A binder at this site on a bacterial type 11 methyltransferase had to complement helices and loops rich in charged and amide side chains, with only scattered nonpolar surface. Polar groups are costly to strip of water unless they find well-placed partners. The binder was a nanobody (VHH), numbered here sequentially rather than by an antibody scheme. All structures and binding changes below were computed, and none was observed experimentally.

Target: MNPWEEINLSDYENHMKLESVYQLQTLNKMMWGQLNDYDVSSVLILGVAGGNGLNHVDRDRINVIYGVDINEDYLKICKERYPVLEDLFVPIRADITNEFCELPKADIVIADLFVEYVGCEIFASTIRKIKPKYVSVIIQVNEDDGFVSDSPYMTELKKLEKVHFCIDEKEISLSMKKIDYNLSYRTEENLPNGKKLIRLDYCFNLKD

Starting nanobody: EVQLVESGGGLVQAGGSLRLSCVASGIDLEGDSMAWYRQPPGNERDWVATIEGSKAYMADSVKGRFTVSRDNAKNTLYLQMNSLEPEDTATYYCWDGVNLIWGQGTLVTVSS

In the starting model, the binder's Trp47, Thr50 and Tyr57 gathered around target Val84, and its Lys55 paired with target Asp60. Binder Ser33 rested on target Asn55, Tyr37 and Trp95 met Arg81, and Leu100 lay against Glu13 and Leu24. Each step mutated the best design so far, called the reference, and was compared with it. Mutations always refer to the binder.

The first step, E52Q in CDR2, had a negative predicted effect. Glu52 had only grazed target Asn55. The neutral amide variant could not be placed confidently on the target, leaving the cause unclear.

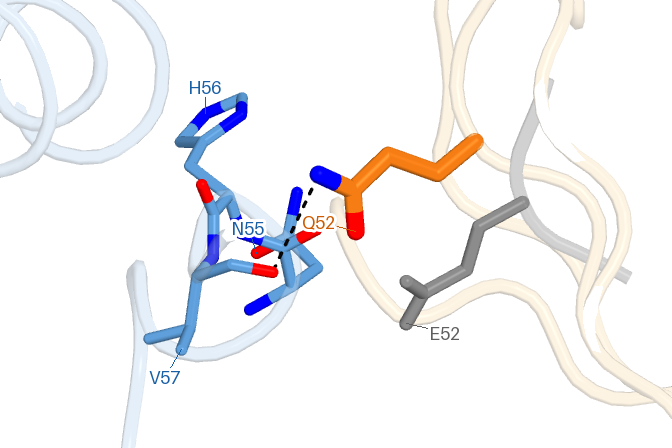
E52Q near target Asn55, His56 and Val57, with the old side chain gray, the new one orange and target residues blue. Here and below, any dashes link polar atoms that lie close in one sampled model; the text counts only contacts that most of the models share.

V98T, in CDR3, was disfavored by the calculation. Val98 had lain at the fringe of target Leu24, Asn28 and Asn55. Threonine swaps a methyl for a hydroxyl, but no reliable complex emerged to show what that group did.

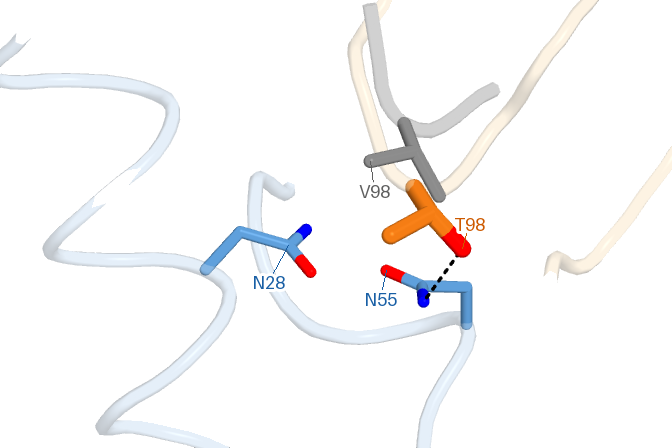
V98T with target Asn28 and Asn55.

Y57D, in CDR2, was expected to reduce affinity. Tyr57 had packed against target Arg59 and Val84. The variant's placement was uncertain, though a short carboxylate would plausibly cover less of that surface than a ring.

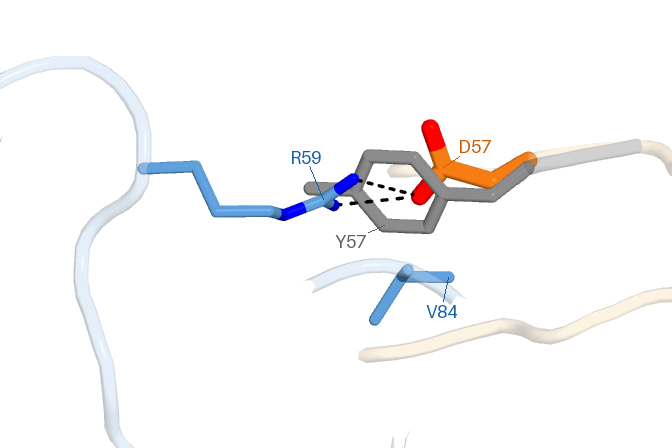
Y57D with target Arg59 and Val84.

D28T in CDR1, combined with V98T, underperformed in silico. Binder Asp28 had no persistent target contact, and Val98 only marginal ones. As with V98T alone, the binding mode was unresolved.

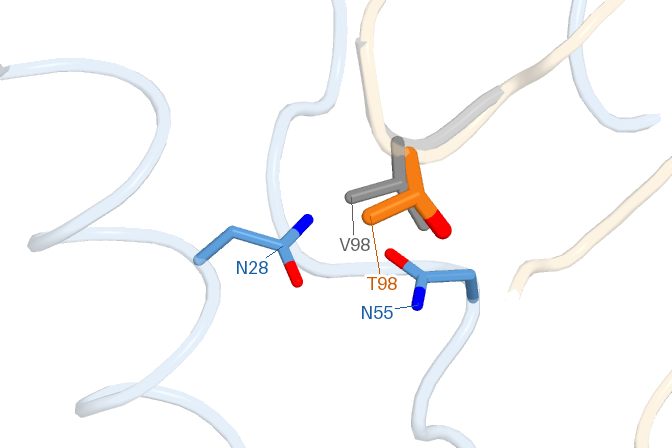
V98T near target Asn28 and Asn55, with the variant superposed on the earlier design's pose.

G97Y, in CDR3, had a strongly positive predicted effect and became the reference. Gly97 had scarcely reached target Tyr82, whereas Tyr97 packed against Asn55 and Tyr82 and hydrogen-bonded to the Arg81 backbone. The ring probably filled vacant space while satisfying a polar group. Elsewhere, binder Glu52 gained a hydrogen bond to target His56, Lys55 a salt bridge to Asp58, and Val98 packing on Gln25. The binder gave up its Tyr37 bond to the target's Glu80 backbone and the packing of Thr50 on Val84 and Trp95 on Arg81.

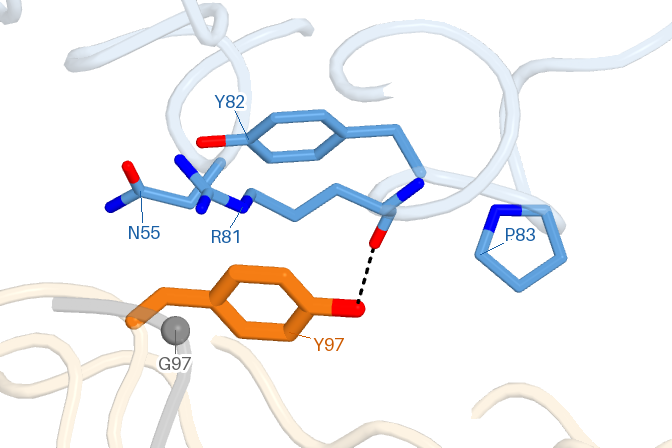
G97Y with target Asn55, Arg81, Tyr82 and Pro83.

S33N in CDR1 with L100Y in CDR3 was strongly disfavored by the calculation. Ser33 had rested on target Asn55, while Leu100 had packed against Glu13, Leu24 and Arg81 and bonded through its backbone to Lys17. Enlarging both left no dependable model of the complex, and their effects could not be separated.

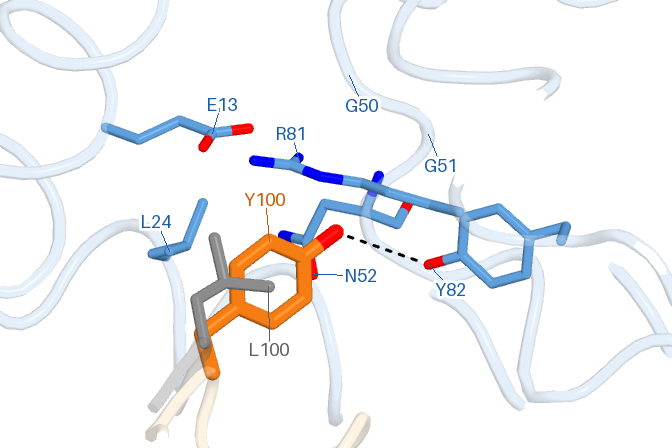
L100Y with target Glu13, Leu24, Gly50, Gly51, Asn52, Arg81 and Tyr82.

For N99S, in CDR3, the predicted effect was negative. Asn99 had brushed target Lys17 and Gln25, and the shorter serine brushed only Lys17. So minor a difference did not readily explain the result.

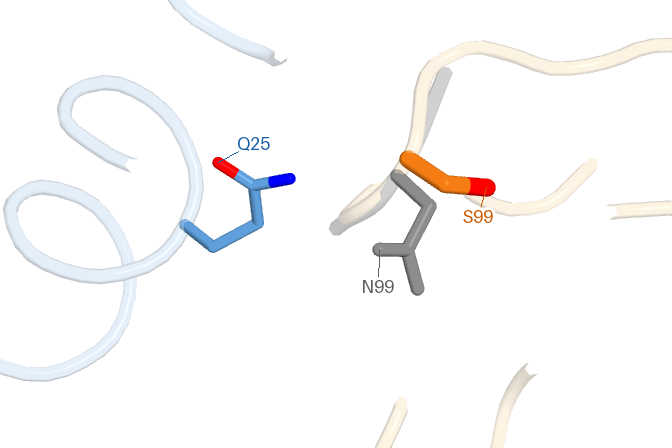
N99S with target Gln25.

S33Y with L100I was expected to reduce affinity greatly. Tyr33 reached target Tyr82 as well as Asn55. Ile100 kept Leu24 but traded Glu13, Arg81 and the backbone bond to Lys17 for Gln25 and Asn28. The nanobody shifted, breaking its Trp47 contact with target Val84, its Glu52 bond to His56 and its Lys55 bridge to Asp58. Either the bulky ring or the β-branched isoleucine could have displaced it.

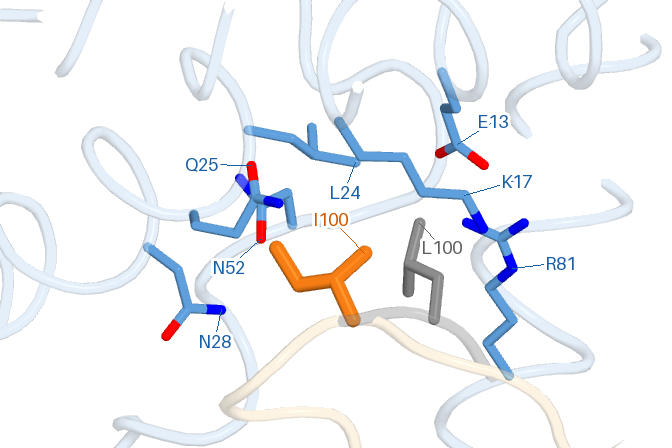
L100I with target Glu13, Lys17, Leu24, Gln25, Asn28, Asn52 and Arg81.

K55N in CDR2, together with L100Y, underperformed badly in silico. Replacing the binder's lysine removed the salt bridges to target Asp58 and Asp60, and the asparagine found no lasting partner. Tyr100 retained Glu13, Leu24 and the Lys17 bond, but exchanged Arg81 for packing and a hydrogen bond to the backbone at Asn52. Binder Glu52 also lost His56, and Val98 lost Gln25 and Asn28. The missing charge was a plausible cause, although the tyrosine may have contributed.

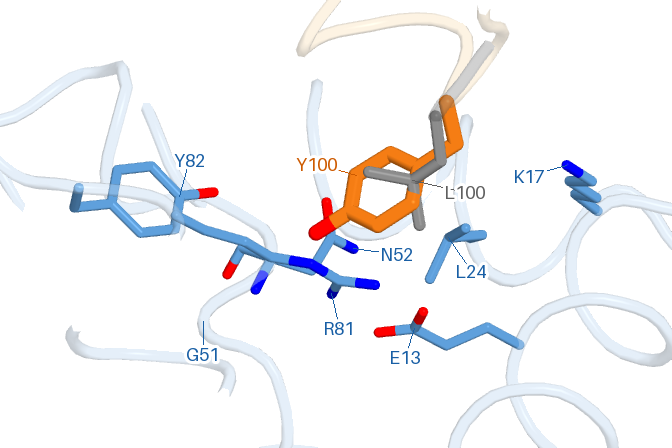
L100Y with target Glu13, Lys17, Leu24, Gly51, Asn52, Arg81 and Tyr82.

I101T, in CDR3, left predicted affinity essentially unchanged and was not retained. Both side chains merely skimmed target Lys17, consistent with a peripheral position. A new hydrogen bond from binder Ser33 to target Asn55 brought no net advantage.

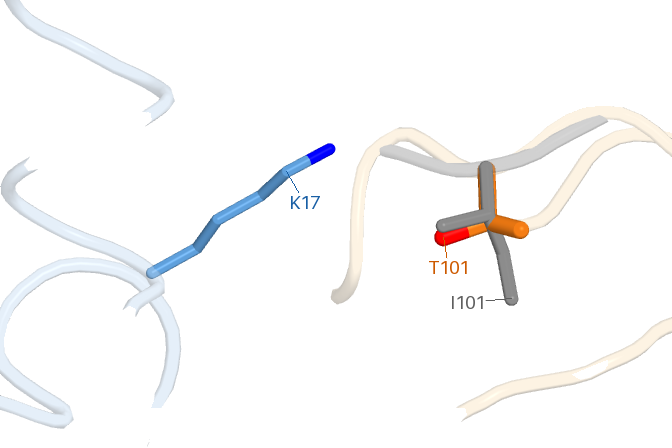
I101T with target Lys17.

The calculation strongly disfavored Y97W. Tyr97 had combined packing on target Asn55 and Tyr82 with a bond to the Arg81 backbone, while the tryptophan variant gave no trustworthy pose. Indole is wider and lacks the hydroxyl, so fit or hydrogen bonding may have suffered.

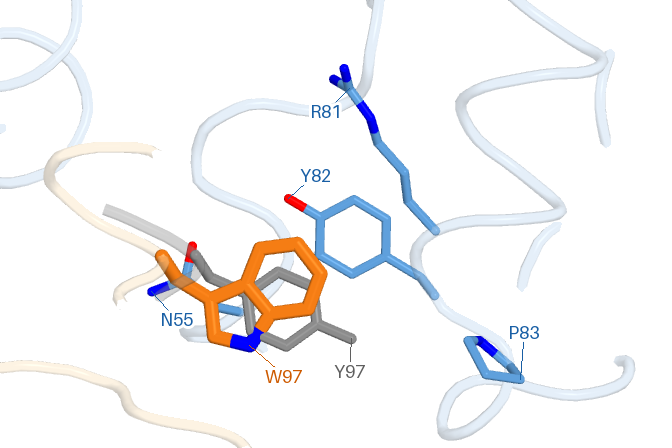
Y97W with target Asn55, Arg81, Tyr82 and Pro83.

S33D had a negative predicted effect. Asp33 kept serine's packing on target Asn55 and added a hydrogen bond to it. Binder Tyr37 regained the Glu80 backbone and Thr50 regained Val84, but the contacts of Glu52 with His56, Lys55 with Asp58 and Val98 with Gln25 disappeared. Binder Glu44 also approached the like-charged target Glu80. The new bond perhaps failed to repay the cost of desolvating a carboxylate.

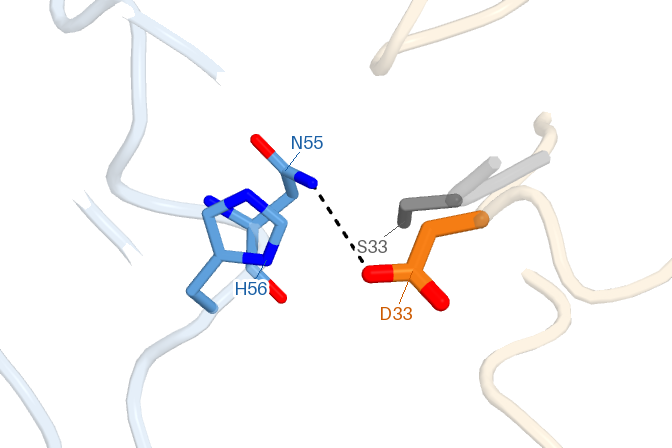
S33D with target Asn55 and His56.

Y57E was expected to reduce affinity. Glu57 still packed on target Val84 and replaced the ring's packing on Arg59 with a salt bridge, while binder Ser33 gained a bond to Asn55. Taken with Y57D, this suggested that aromatic surface was worth more here than a complementary charge.

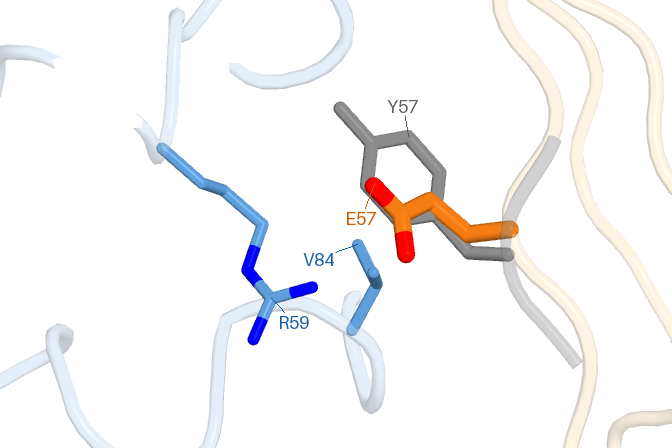
Y57E with target Arg59 and Val84.

E52Q with V98T outperformed the reference in silico and replaced it. Gln52 exchanged glutamate's bond to target His56 for hydrogen bonds to the backbone of Asn55 and Val57, while Thr98 packed on Gln25 and Asn28 as valine had. Binder Ser33 gained a bond to the Asn55 backbone, and Thr50 recovered Val84. Unlike a carboxylate, an amide can donate to backbone carbonyls. Each mutation had been disfavored alone before Tyr97 was present, so the predicted benefit may have depended on the Tyr97 interface, on their pairing, or on both.

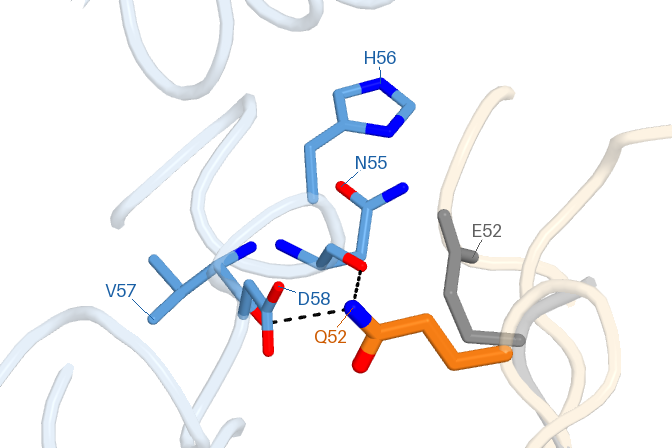
E52Q with target Asn55, His56, Val57 and Asp58.

D28T with N99L had a neutral predicted effect, and the reference stood. Binder position 28 remained out of steady contact. Asn99 had been marginal to target Lys17, Leu24 and Gln25, whereas Leu99 packed on Gln25 and bonded through its backbone to Lys17, to no evident advantage.

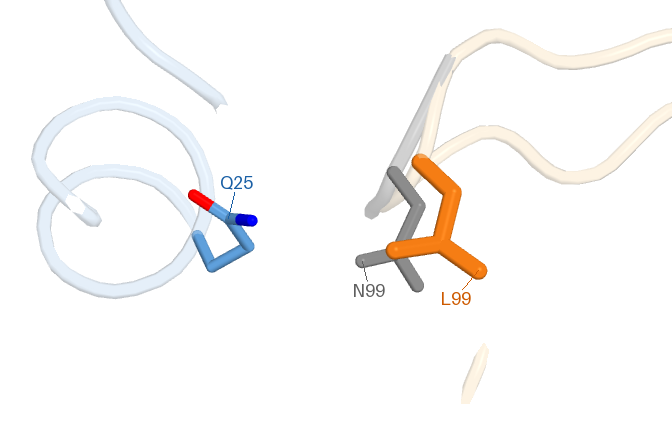
N99L with target Gln25.

S33D, now in the Gln52 and Thr98 background, was disfavored by the calculation. Aspartate packed against target Asn55 and hydrogen-bonded to it, but serine's bond to that residue's backbone was lost. In both backgrounds, the small neutral hydroxyl appeared the better match.

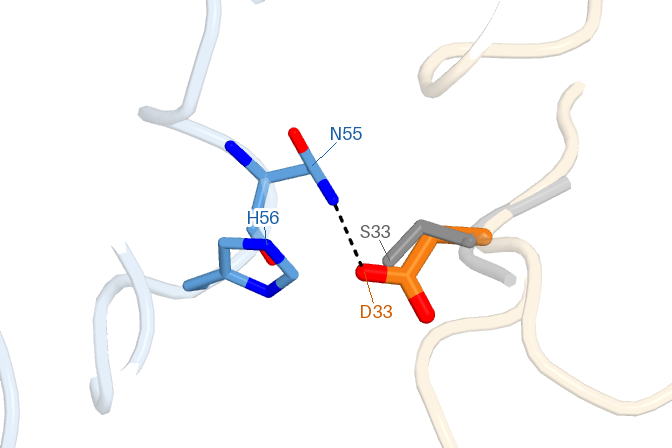
S33D with target Asn55 and His56.

M34L in CDR1 with the reversion T98V performed comparably to the reference in silico and was not kept. Neither residue at position 34 engaged the target steadily, and Val98 packed on Gln25 and Asn28 like threonine. Binder Asn99 gained a backbone bond to target Lys17, while Tyr97 lost its bond to Arg81. This hinted that Gln52 mattered more than Thr98, although M34L prevented a clean comparison.

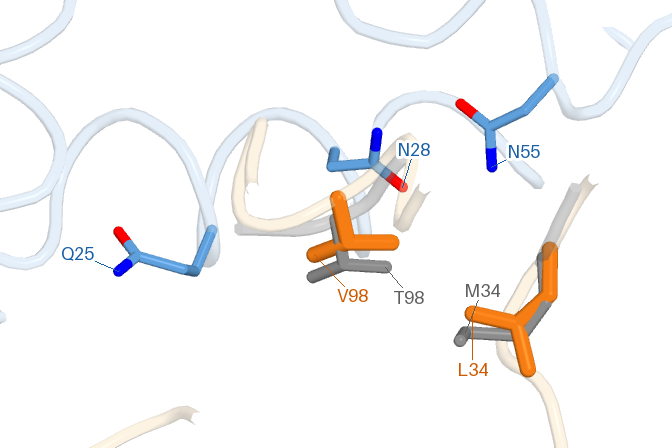
T98V and M34L with target Gln25, Asn28 and Asn55.

D32L in CDR1 with N99F was not expected to alter affinity appreciably, and the reference was unchanged. Binder position 32 had no stable contact before or after. Phe99 replaced asparagine's glancing contacts with packing on target Tyr22 and Gln25, perhaps too peripheral to matter.

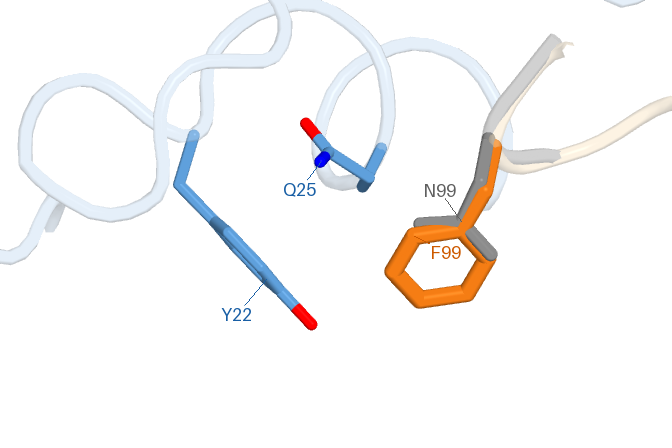
N99F with target Tyr22 and Gln25.

The best design overall carried E52Q, G97Y and V98T. Its interface was modelled with confidence, and the calculation strongly favored it over the starting nanobody.

Final nanobody: EVQLVESGGGLVQAGGSLRLSCVASGIDLEGDSMAWYRQPPGNERDWVATIQGSKAYMADSVKGRFTVSRDNAKNTLYLQMNSLEPEDTATYYCWDYTNLIWGQGTLVTVSS

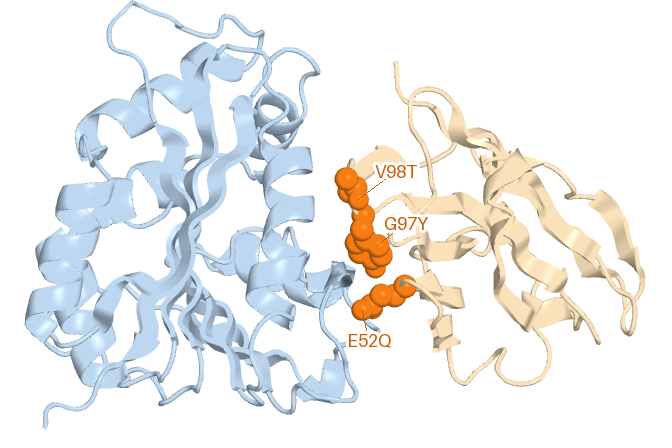
The final complex, with the target pale blue, the binder pale orange and side chains differing from the start as orange spheres.

For this target, the predictions favored above all a tyrosine at binder position 97, packed against target Asn55, Arg81 and Tyr82 and bonded to the Arg81 backbone. With it in place, they favored neutral hydrogen-bond donors, Ser33 and probably Gln52, facing the target backbone at Asn55 and Val57. Tyr57 suited target Arg59 and Val84, supported by Trp47 and Thr50 on the nonpolar patch around Val84. Lys55 opposite target Asp58 and Asp60, and Leu100 against Glu13, Leu24 and Arg81, appeared worth keeping, although each was replaced only in double mutants. Position 98 accepted threonine or valine in the final setting, and larger side chains at 99 added contacts without predicted gain. The calculations argued against tryptophan at 97, acids at 33 or 57, serine at 99, and the tested combinations that enlarged Ser33 or replaced Leu100.